# Substitutions in a minibinder against a bacterial YbhB/YbcL family protein

A tryptophan on a β-strand marked the binding site on the target, a bacterial YbhB/YbcL family Raf kinase inhibitor-like protein. The loops around it offered a phenylalanine, several prolines and backbone groups available for hydrogen bonding.

Target sequence: MKKALSVLVLSSSFLFSQGFTLKSETISGQLGIKQVFNGFGCTGENISPKLSWENPPKKTKSFAITMYDPDAPTGSGWWHWIVFDIPKDKKELKESFGNKESKEIVQSVTDYGKVGFGGACPPIGDKAHKYEFTIYALDVEKLGLTKDTTPAIVGYYINQHTIEKSTITAYYKR

Starting 64-residue minibinder: QDFIEEIVREARGRSEEELEELARRMKREYPDEFPDFEEIYESFRRNGLSAASAYYLAQLLREQ

Folding the sequences together gives this model.
Amino acid sequence: MKKALSVLVLSSSFLFSQGFTLKSETISGQLGIKQVFNGFGCTGENISPKLSWENPPKKTKSFAITMYDPDAPTGSGWWHWIVFDIPKDKKELKESFGNKESKEIVQSVTDYGKVGFGGACPPIGDKAHKYEFTIYALDVEKLGLTKDTTPAIVGYYINQHTIEKSTITAYYKR
Amino acid sequence: QDFIEEIVREARGRSEEELEELARRMKREYPDEFPDFEEIYESFRRNGLSAASAYYLAQLLREQ
Repeated sequence: MKKALSVLVLSSSFLFSQGFTLKSETISGQLGIKQVFNGFGCTGENISPKLSWENPPKKTKSFAITMYDPDAPTGSGWWHWIVFDIPKDKKELKESFGNKESKEIVQSVTDYGKVGFGGACPPIGDKAHKYEFTIYALDVEKLGLTKDTTPAIVGYYINQHTIEKSTITAYYKR
Repeated sequence: QDFIEEIVREARGRSEEELEELARRMKREYPDEFPDFEEIYESFRRNGLSAASAYYLAQLLREQ
């Protein structure tokens, strides 16, 4: 009678790092009316979504967040929301953060020509546009930029200081 | 064609409602001049119109 030799392997669960990850309970692949612009013929609520993130790189000194439409037929997309100097100890932006001013966290001018969250408003008849919500972990505490700094310039400085980034993509058409 | 410069001068600093009225008039006056959103948007931008006004006006002018 052969006894099967069972080697009891005591395995510690090997936890894989999940990586730096942006999350949202409300961004589910399709933008809803909350994140649609109120203006330019769009009748959305223009409310910024709650965003949270996990596992930032250890060297992170601040975060930036953007909402960008690369499909806008402008030759350079459309910057809907630009946020930076987010303190390294922050783990979320609450719903409607983009609808009010903050003393510590800078929101700079968008392609709508104003500070704060500007929701989706793609041209009627276009295929669904992508809306990219990206968080950037930055190696500086502050970018040294202001609310009047233009989107391309902010994007340049974000890229210069990015350690790691994470993107959620949602779609919208009308 | 100088009508682009005229449009930009009339559009600068205008409300959405004023842009809507301007677009309706321009479509009547120049029905065949606005076939391509990106081309029109870039023309407005080159002539100094803000991104927001250029975007909305180009949408209104392309509208079927």

All structures and binding outcomes described here were computed, not measured. The binder met the target mainly through helices 3 and 4. Each trial was made on the best design so far, the incumbent, and compared with it.

## Trial 1: Phe44Met

Phe44Met, in helix 3, was predicted to be beneficial and was carried forward. Neither side chain touched the target consistently, and binder Glu16 lost its contact with target Gly39, so the contacts did not explain the gain.

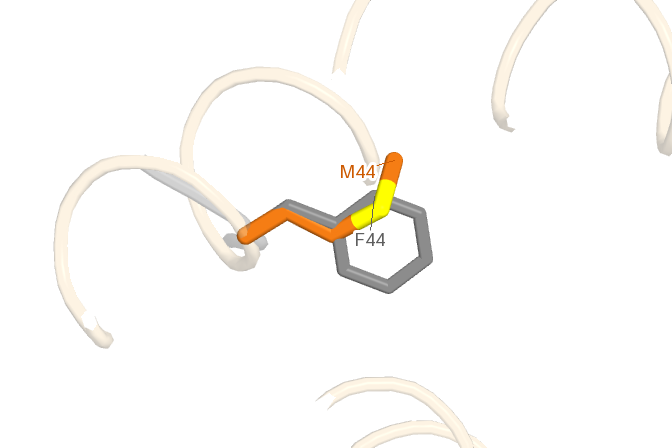
Phe44Met, with the old side chain gray and the new one orange; target residues, blue in close-ups, were too distant to draw. Each close-up shows one of several predicted models, with close polar atoms joined by dashes; some don't hold up in repeat predictions, and the text doesn't count them.

## Trial 2: Glu16Lys, Glu38Leu, Glu42Ser, Tyr55Ile

Together, Glu16Lys, Glu38Leu, Glu42Ser and Tyr55Ile were expected to reduce affinity sharply and were dropped. The variant could not be placed reliably on the target. In the incumbent, Tyr55 of helix 4 lay against target Thr74, Trp78 and Pro123, while binder Glu16 and Glu38 hydrogen-bonded to the target backbone. Losing the ring or either bond may have contributed.

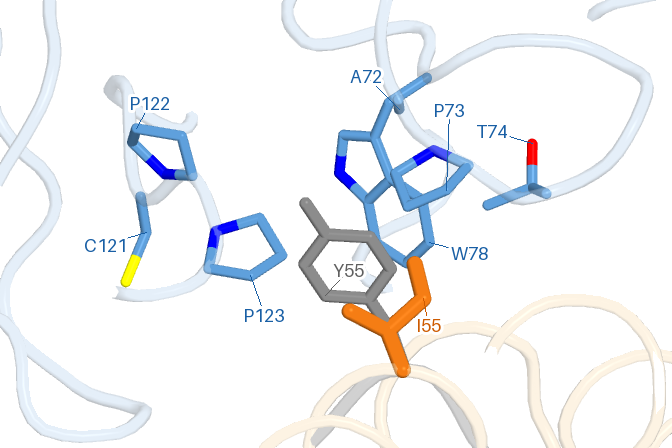
Tyr55Ile, laid onto the incumbent's pose, near target Thr74, Trp78 and Pro123.

## Trial 3: Tyr41Phe, Glu42Phe, Tyr56Arg, Arg62Tyr

The variant with Tyr41Phe, Glu42Phe, Tyr56Arg and Arg62Tyr was predicted to bind far more weakly, and the incumbent stayed. No dependable complex emerged. Binder Tyr56 had rested on target Phe40, and binder Arg62 had formed a salt bridge with target Asp126. Putting a charge at the aromatic contact and removing one from the ion pair were both plausible costs.

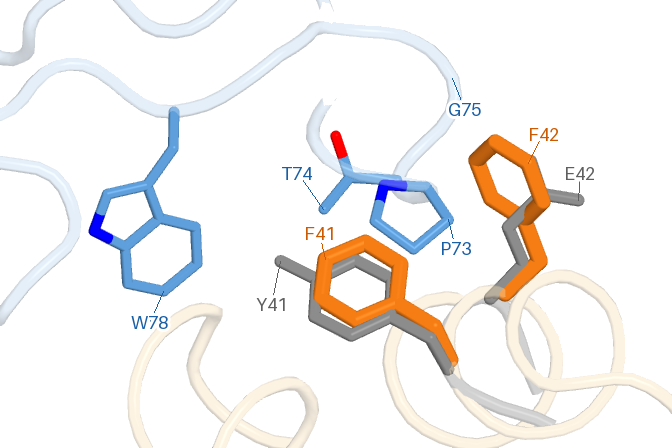
Tyr41Phe and Glu42Phe beside target Pro73, Thr74, Gly75 and Trp78.

## Trial 4: Phe37Met

Phe37Met, in helix 3, was predicted to be neutral and was not kept. Methionine covered target Pro73 and Pro123 as phenylalanine had, suggesting that these prolines did not need an aromatic partner. Binder Tyr55 and Gln59 gained contacts and binder Glu38 lost its hydrogen bond to target Gly75, with no clear net effect.

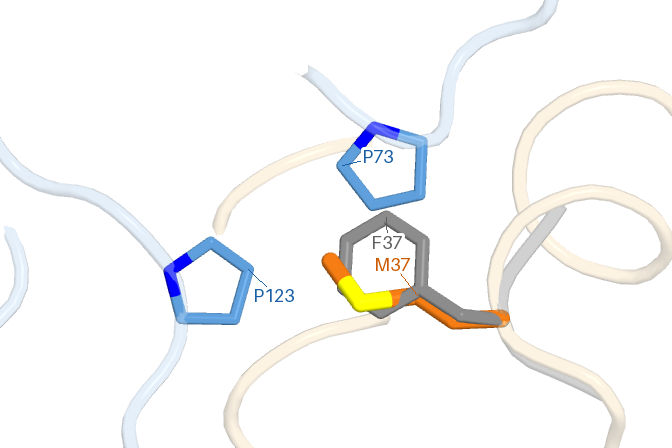
Phe37Met beside target Pro73 and Pro123.

## Trial 5: Phe37Met, Glu42Gln, Ala52Gly, Gln59Met

Combining Phe37Met, Glu42Gln, Ala52Gly and Gln59Met was expected to enhance affinity, and this design became the incumbent. Binder Gln42 hydrogen-bonded to the backbone of target Thr74, which glutamate had only grazed; an amide can donate a hydrogen bond, whereas a carboxylate cannot. Binder Met59 gave up glutamine's hydrogen bonds to target Phe40 and Arg174 and lay against Phe40 and Pro123, both suitably nonpolar. Binder Gly52 lost alanine's packing against target Phe40 and Tyr112. No single substitution could be credited.

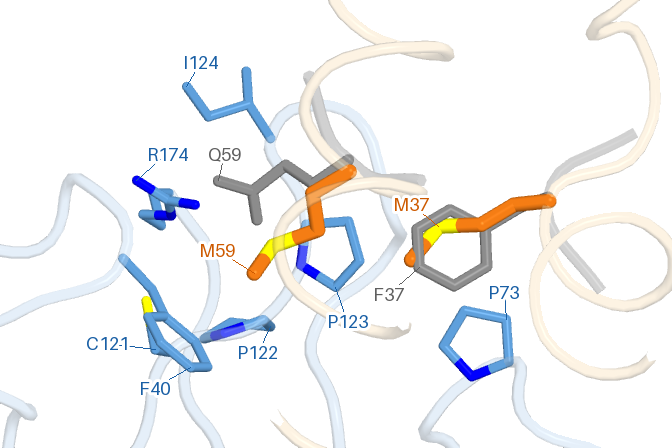
Gln59Met and Phe37Met among target Phe40, Pro73, Pro123 and Arg174.

## Trial 6: Ala51Ile

Ala51Ile, in helix 4, was expected to hurt and was discarded. Isoleucine kept alanine's contact with target Trp78 and reached target Asp111, but binder Tyr41 came off Trp78 and binder Met59 came off target Phe40. The branched side chain probably wedged the surfaces apart.

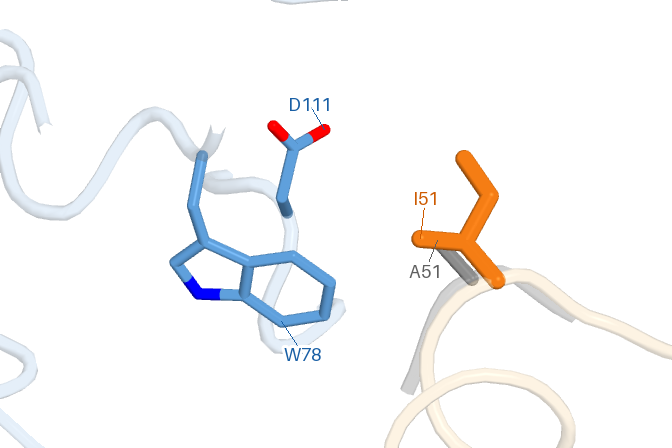
Ala51Ile beside target Trp78 and Asp111.

## Trial 7: Glu16Leu, Glu38Thr, Arg62Ala, Glu63Phe

Glu16Leu, Glu38Thr, Arg62Ala and Glu63Phe were jointly predicted to be strongly deleterious and were not kept. The binding mode became uncertain. Leucine could not reproduce the hydrogen bond from binder Glu16, in helix 2, to the backbone of target Phe40. Nor could alanine replace the links from binder Arg62 to target Ile124 and Asp126. Either loss may have mattered.

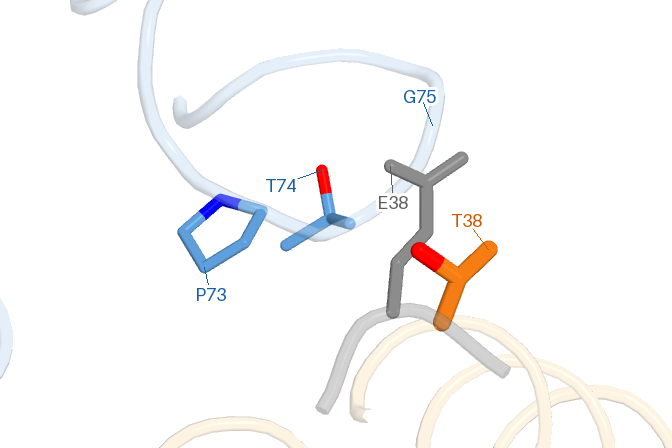
Glu38Thr, laid onto the incumbent's pose, near target Pro73, Thr74 and Gly75.

## Trial 8: Tyr41Gly

With Tyr41Gly, the design was predicted to bind much more weakly, so tyrosine stayed. Its ring had reached from helix 3 to target Thr74 and Trp78, and the variant found no well-defined placement. Glycine likely left a gap and may also have loosened the helix.

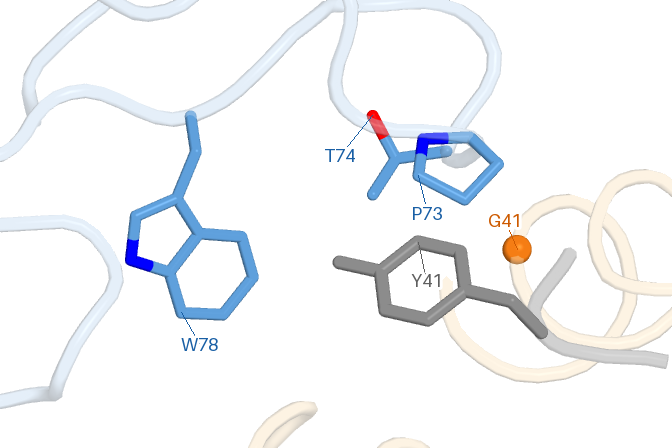
Tyr41Gly, laid onto the incumbent's pose, near target Pro73, Thr74 and Trp78.

## Trial 9: Glu16Gln, Tyr55Ser, Met59Phe, Glu63Gln

The set Glu16Gln, Tyr55Ser, Met59Phe and Glu63Gln was expected to hurt badly and was dropped. Its modelled complex was too uncertain to interpret. Serine was probably too small to cover target Phe40, Thr74 and Trp78 as binder Tyr55 had, although the other substitutions could have added to the loss.

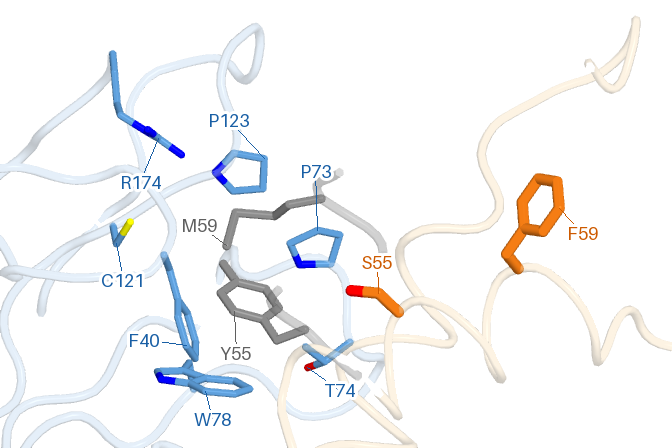
Tyr55Ser and Met59Phe, laid onto the incumbent's pose, near target Phe40, Thr74, Trp78 and Pro123.

## Trial 10: Glu38Ser

Glu38Ser, in helix 3, was expected to leave affinity about unchanged, and the incumbent remained. Glutamate had run along target Pro73, Thr74 and Gly75. Serine reached only Pro73, and binder Gln42 lost its hydrogen bond to Thr74. Those lost contacts apparently contributed little on balance.

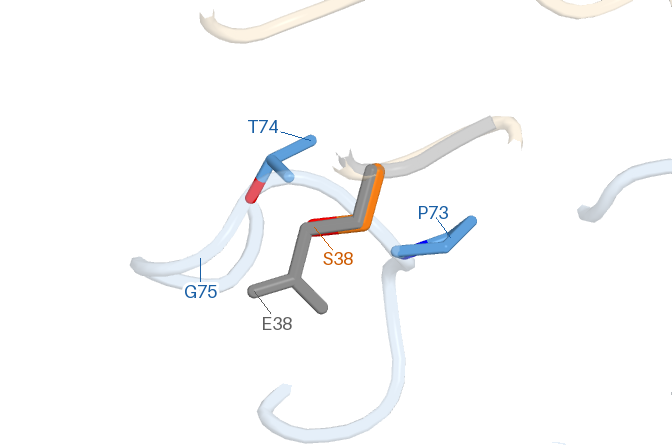
Glu38Ser beside target Pro73, Thr74 and Gly75.

## Trial 11: Tyr41Phe

Tyr41Phe was predicted to be neutral and was not adopted. Phenylalanine preserved the contacts with target Thr74 and Trp78. Set beside the glycine result, this suggested that the ring did the work and the hydroxyl was dispensable.

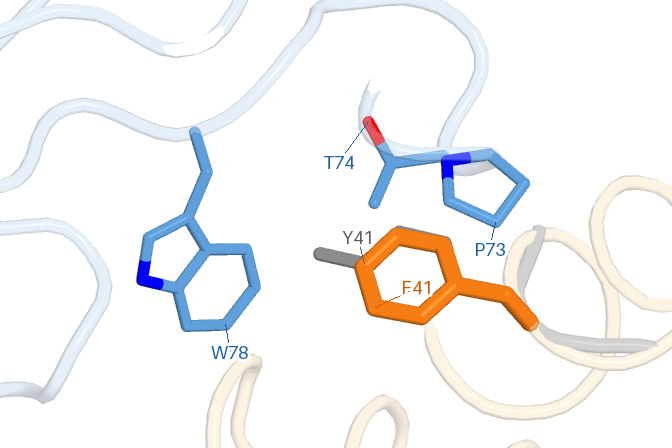
Tyr41Phe beside target Pro73, Thr74 and Trp78.

## Trial 12: Tyr55Leu

Tyr55Leu was expected to reduce affinity greatly and was discarded. Leucine touched target Pro73 and Trp78 but missed Phe40 and Thr74, and binder Met59 also lost Phe40. Hydrophobicity alone seemed insufficient: the longer, flat tyrosine bridged parts of the site that leucine could not span.

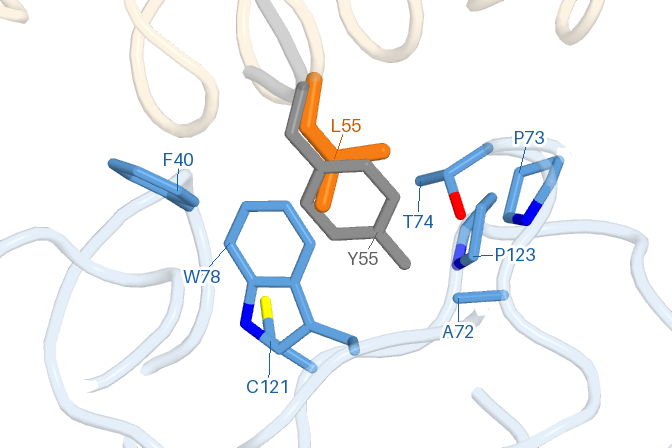
Tyr55Leu among target Phe40, Pro73, Thr74 and Trp78.

## Trial 13: Tyr41Thr

Tyr41Thr was predicted to be highly deleterious, leaving the incumbent in place. No trustworthy arrangement of the two chains resulted. Short, β-branched threonine presumably could not supply the surface that the ring had presented to target Thr74 and Trp78.

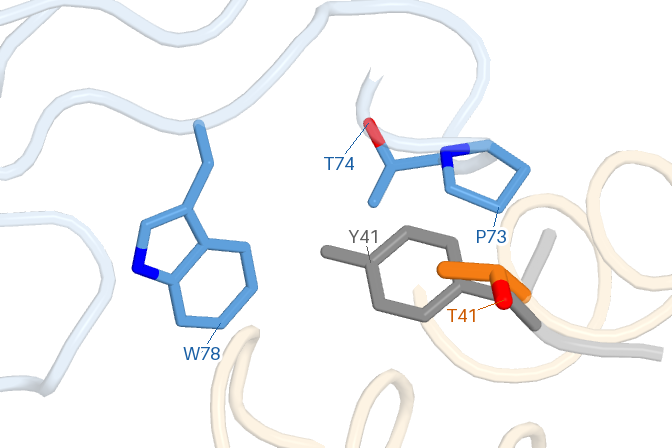
Tyr41Thr beside target Pro73, Thr74 and Trp78.

## Trial 14: Met37Ala, Met59Val, Arg62Tyr, Glu63Ser

A design carrying Met37Ala, Met59Val, Arg62Tyr and Glu63Ser was predicted to bind far more weakly and was set aside. Its position on the target was unresolved. Shortening both methionines probably uncovered target Pro123, and tyrosine could not form the salt bridge to target Asp126. These effects could not be separated.

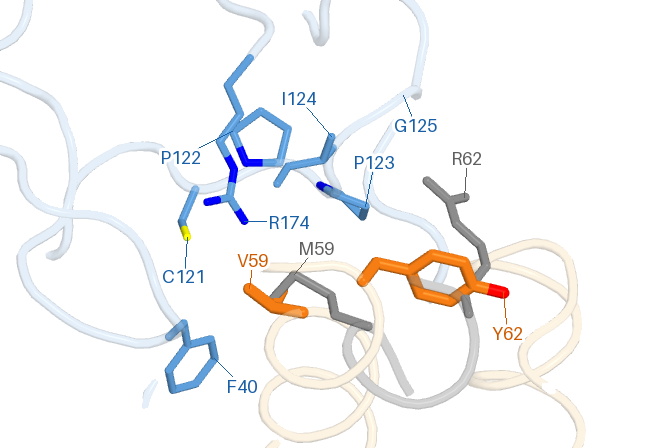
Met59Val and Arg62Tyr near target Phe40, Pro123, Ile124 and Arg174.

## Trial 15: Met37Asn, Tyr41Phe, Tyr55Phe, Tyr56Val

Met37Asn, Tyr41Phe, Tyr55Phe and Tyr56Val together were expected to hurt severely and were not kept. No reliable interface was obtained. Since Tyr41Phe alone had been predicted to be neutral, likelier causes were a polar asparagine against target Pro73 and Pro123, a small valine against target Phe40, or the missing hydroxyl at binder position 55.

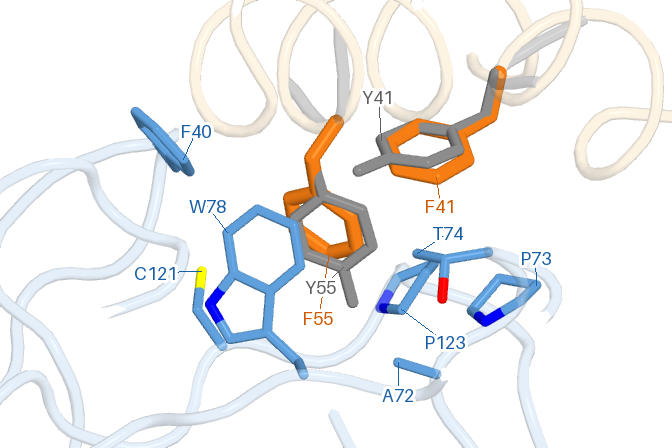
Tyr55Phe and Tyr41Phe, laid onto the incumbent's pose, near target Phe40, Thr74, Trp78 and Cys121.

## Trial 16: Arg12Lys, Glu29Lys, Glu38Ser, Gly52Pro

A design carrying Arg12Lys, Glu29Lys, Glu38Ser and Gly52Pro was predicted to bind more tightly and became the incumbent. Binder Pro52 settled against target Tyr112, whereas glycine had only skimmed the surface. Proline is often tolerated at the start of a helix, and its ring suits an aromatic neighbor. Binder Ser38 again touched only target Pro73, and binder Gln42 again lost its hydrogen bond. Proline was thus a plausible source of the gain, although the lysines, in a loop and helix 2 without lasting target contacts, could have acted indirectly.

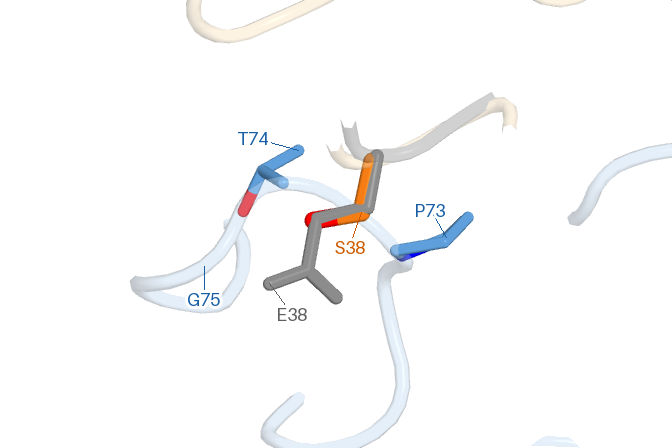
Glu38Ser near target Pro73, Thr74 and Gly75.

## Trial 17: Tyr41Arg

Tyr41Arg was expected to reduce affinity steeply and was dropped. The variant had no convincing bound position. Arginine had ample length, but its flexible, charged side chain was probably a poor replacement for an aromatic ring against target Thr74 and Trp78.

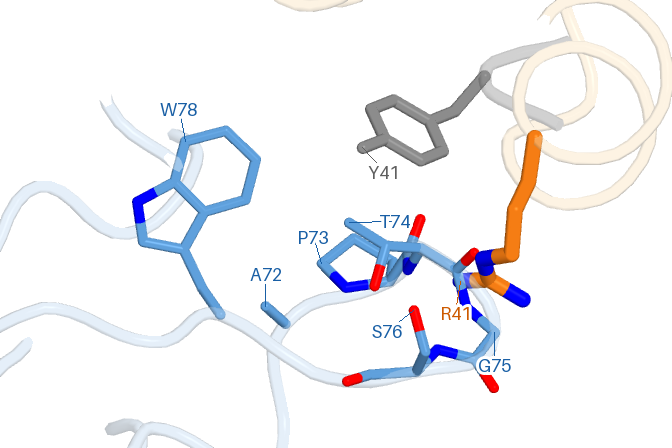
Tyr41Arg, laid onto the incumbent's pose, near target Pro73, Thr74 and Trp78.

## The final design

The best design came from trial 16 and was predicted to bind far more tightly than the start. It carried Arg12Lys, Glu29Lys, Phe37Met, Glu38Ser, Glu42Gln, Phe44Met, Ala52Pro and Gln59Met.

Final sequence: QDFIEEIVREAKGRSEEELEELARRMKRKYPDEFPDMSEIYQSMRRNGLSAPSAYYLAMLLREQ

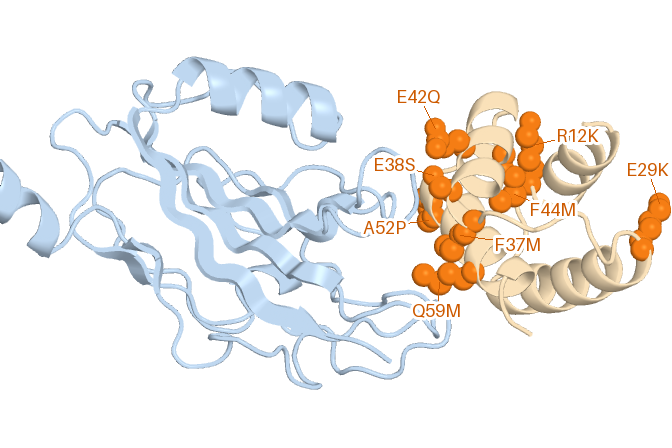
The final complex, with the target pale blue, the binder pale orange and side chains differing from the start as orange spheres.

## What this target wanted from a binder

Above all, the predictions favored aromatic rings at binder positions 41 and 55, against target Thr74 and Trp78. Tyrosine or phenylalanine served at 41, while only tyrosine had support at 55. Nearby, they favored a small alanine at binder position 51 and, less certainly, proline at 52 against target Tyr112.

Binder position 37 accepted methionine or phenylalanine over the target prolines, and 38 accepted glutamate or serine. Methionine was favored at 44 for unclear reasons, and Gln42 and Met59 as part of a group. Binder Glu16 and Tyr56 at target Phe40, and binder Arg62 at target Asp126, seemed worth keeping, though none was changed alone.

The predictions argued against added bulk at binder position 51 and, most strongly, against trading the rings at 41 and 55 for small, aliphatic or charged side chains.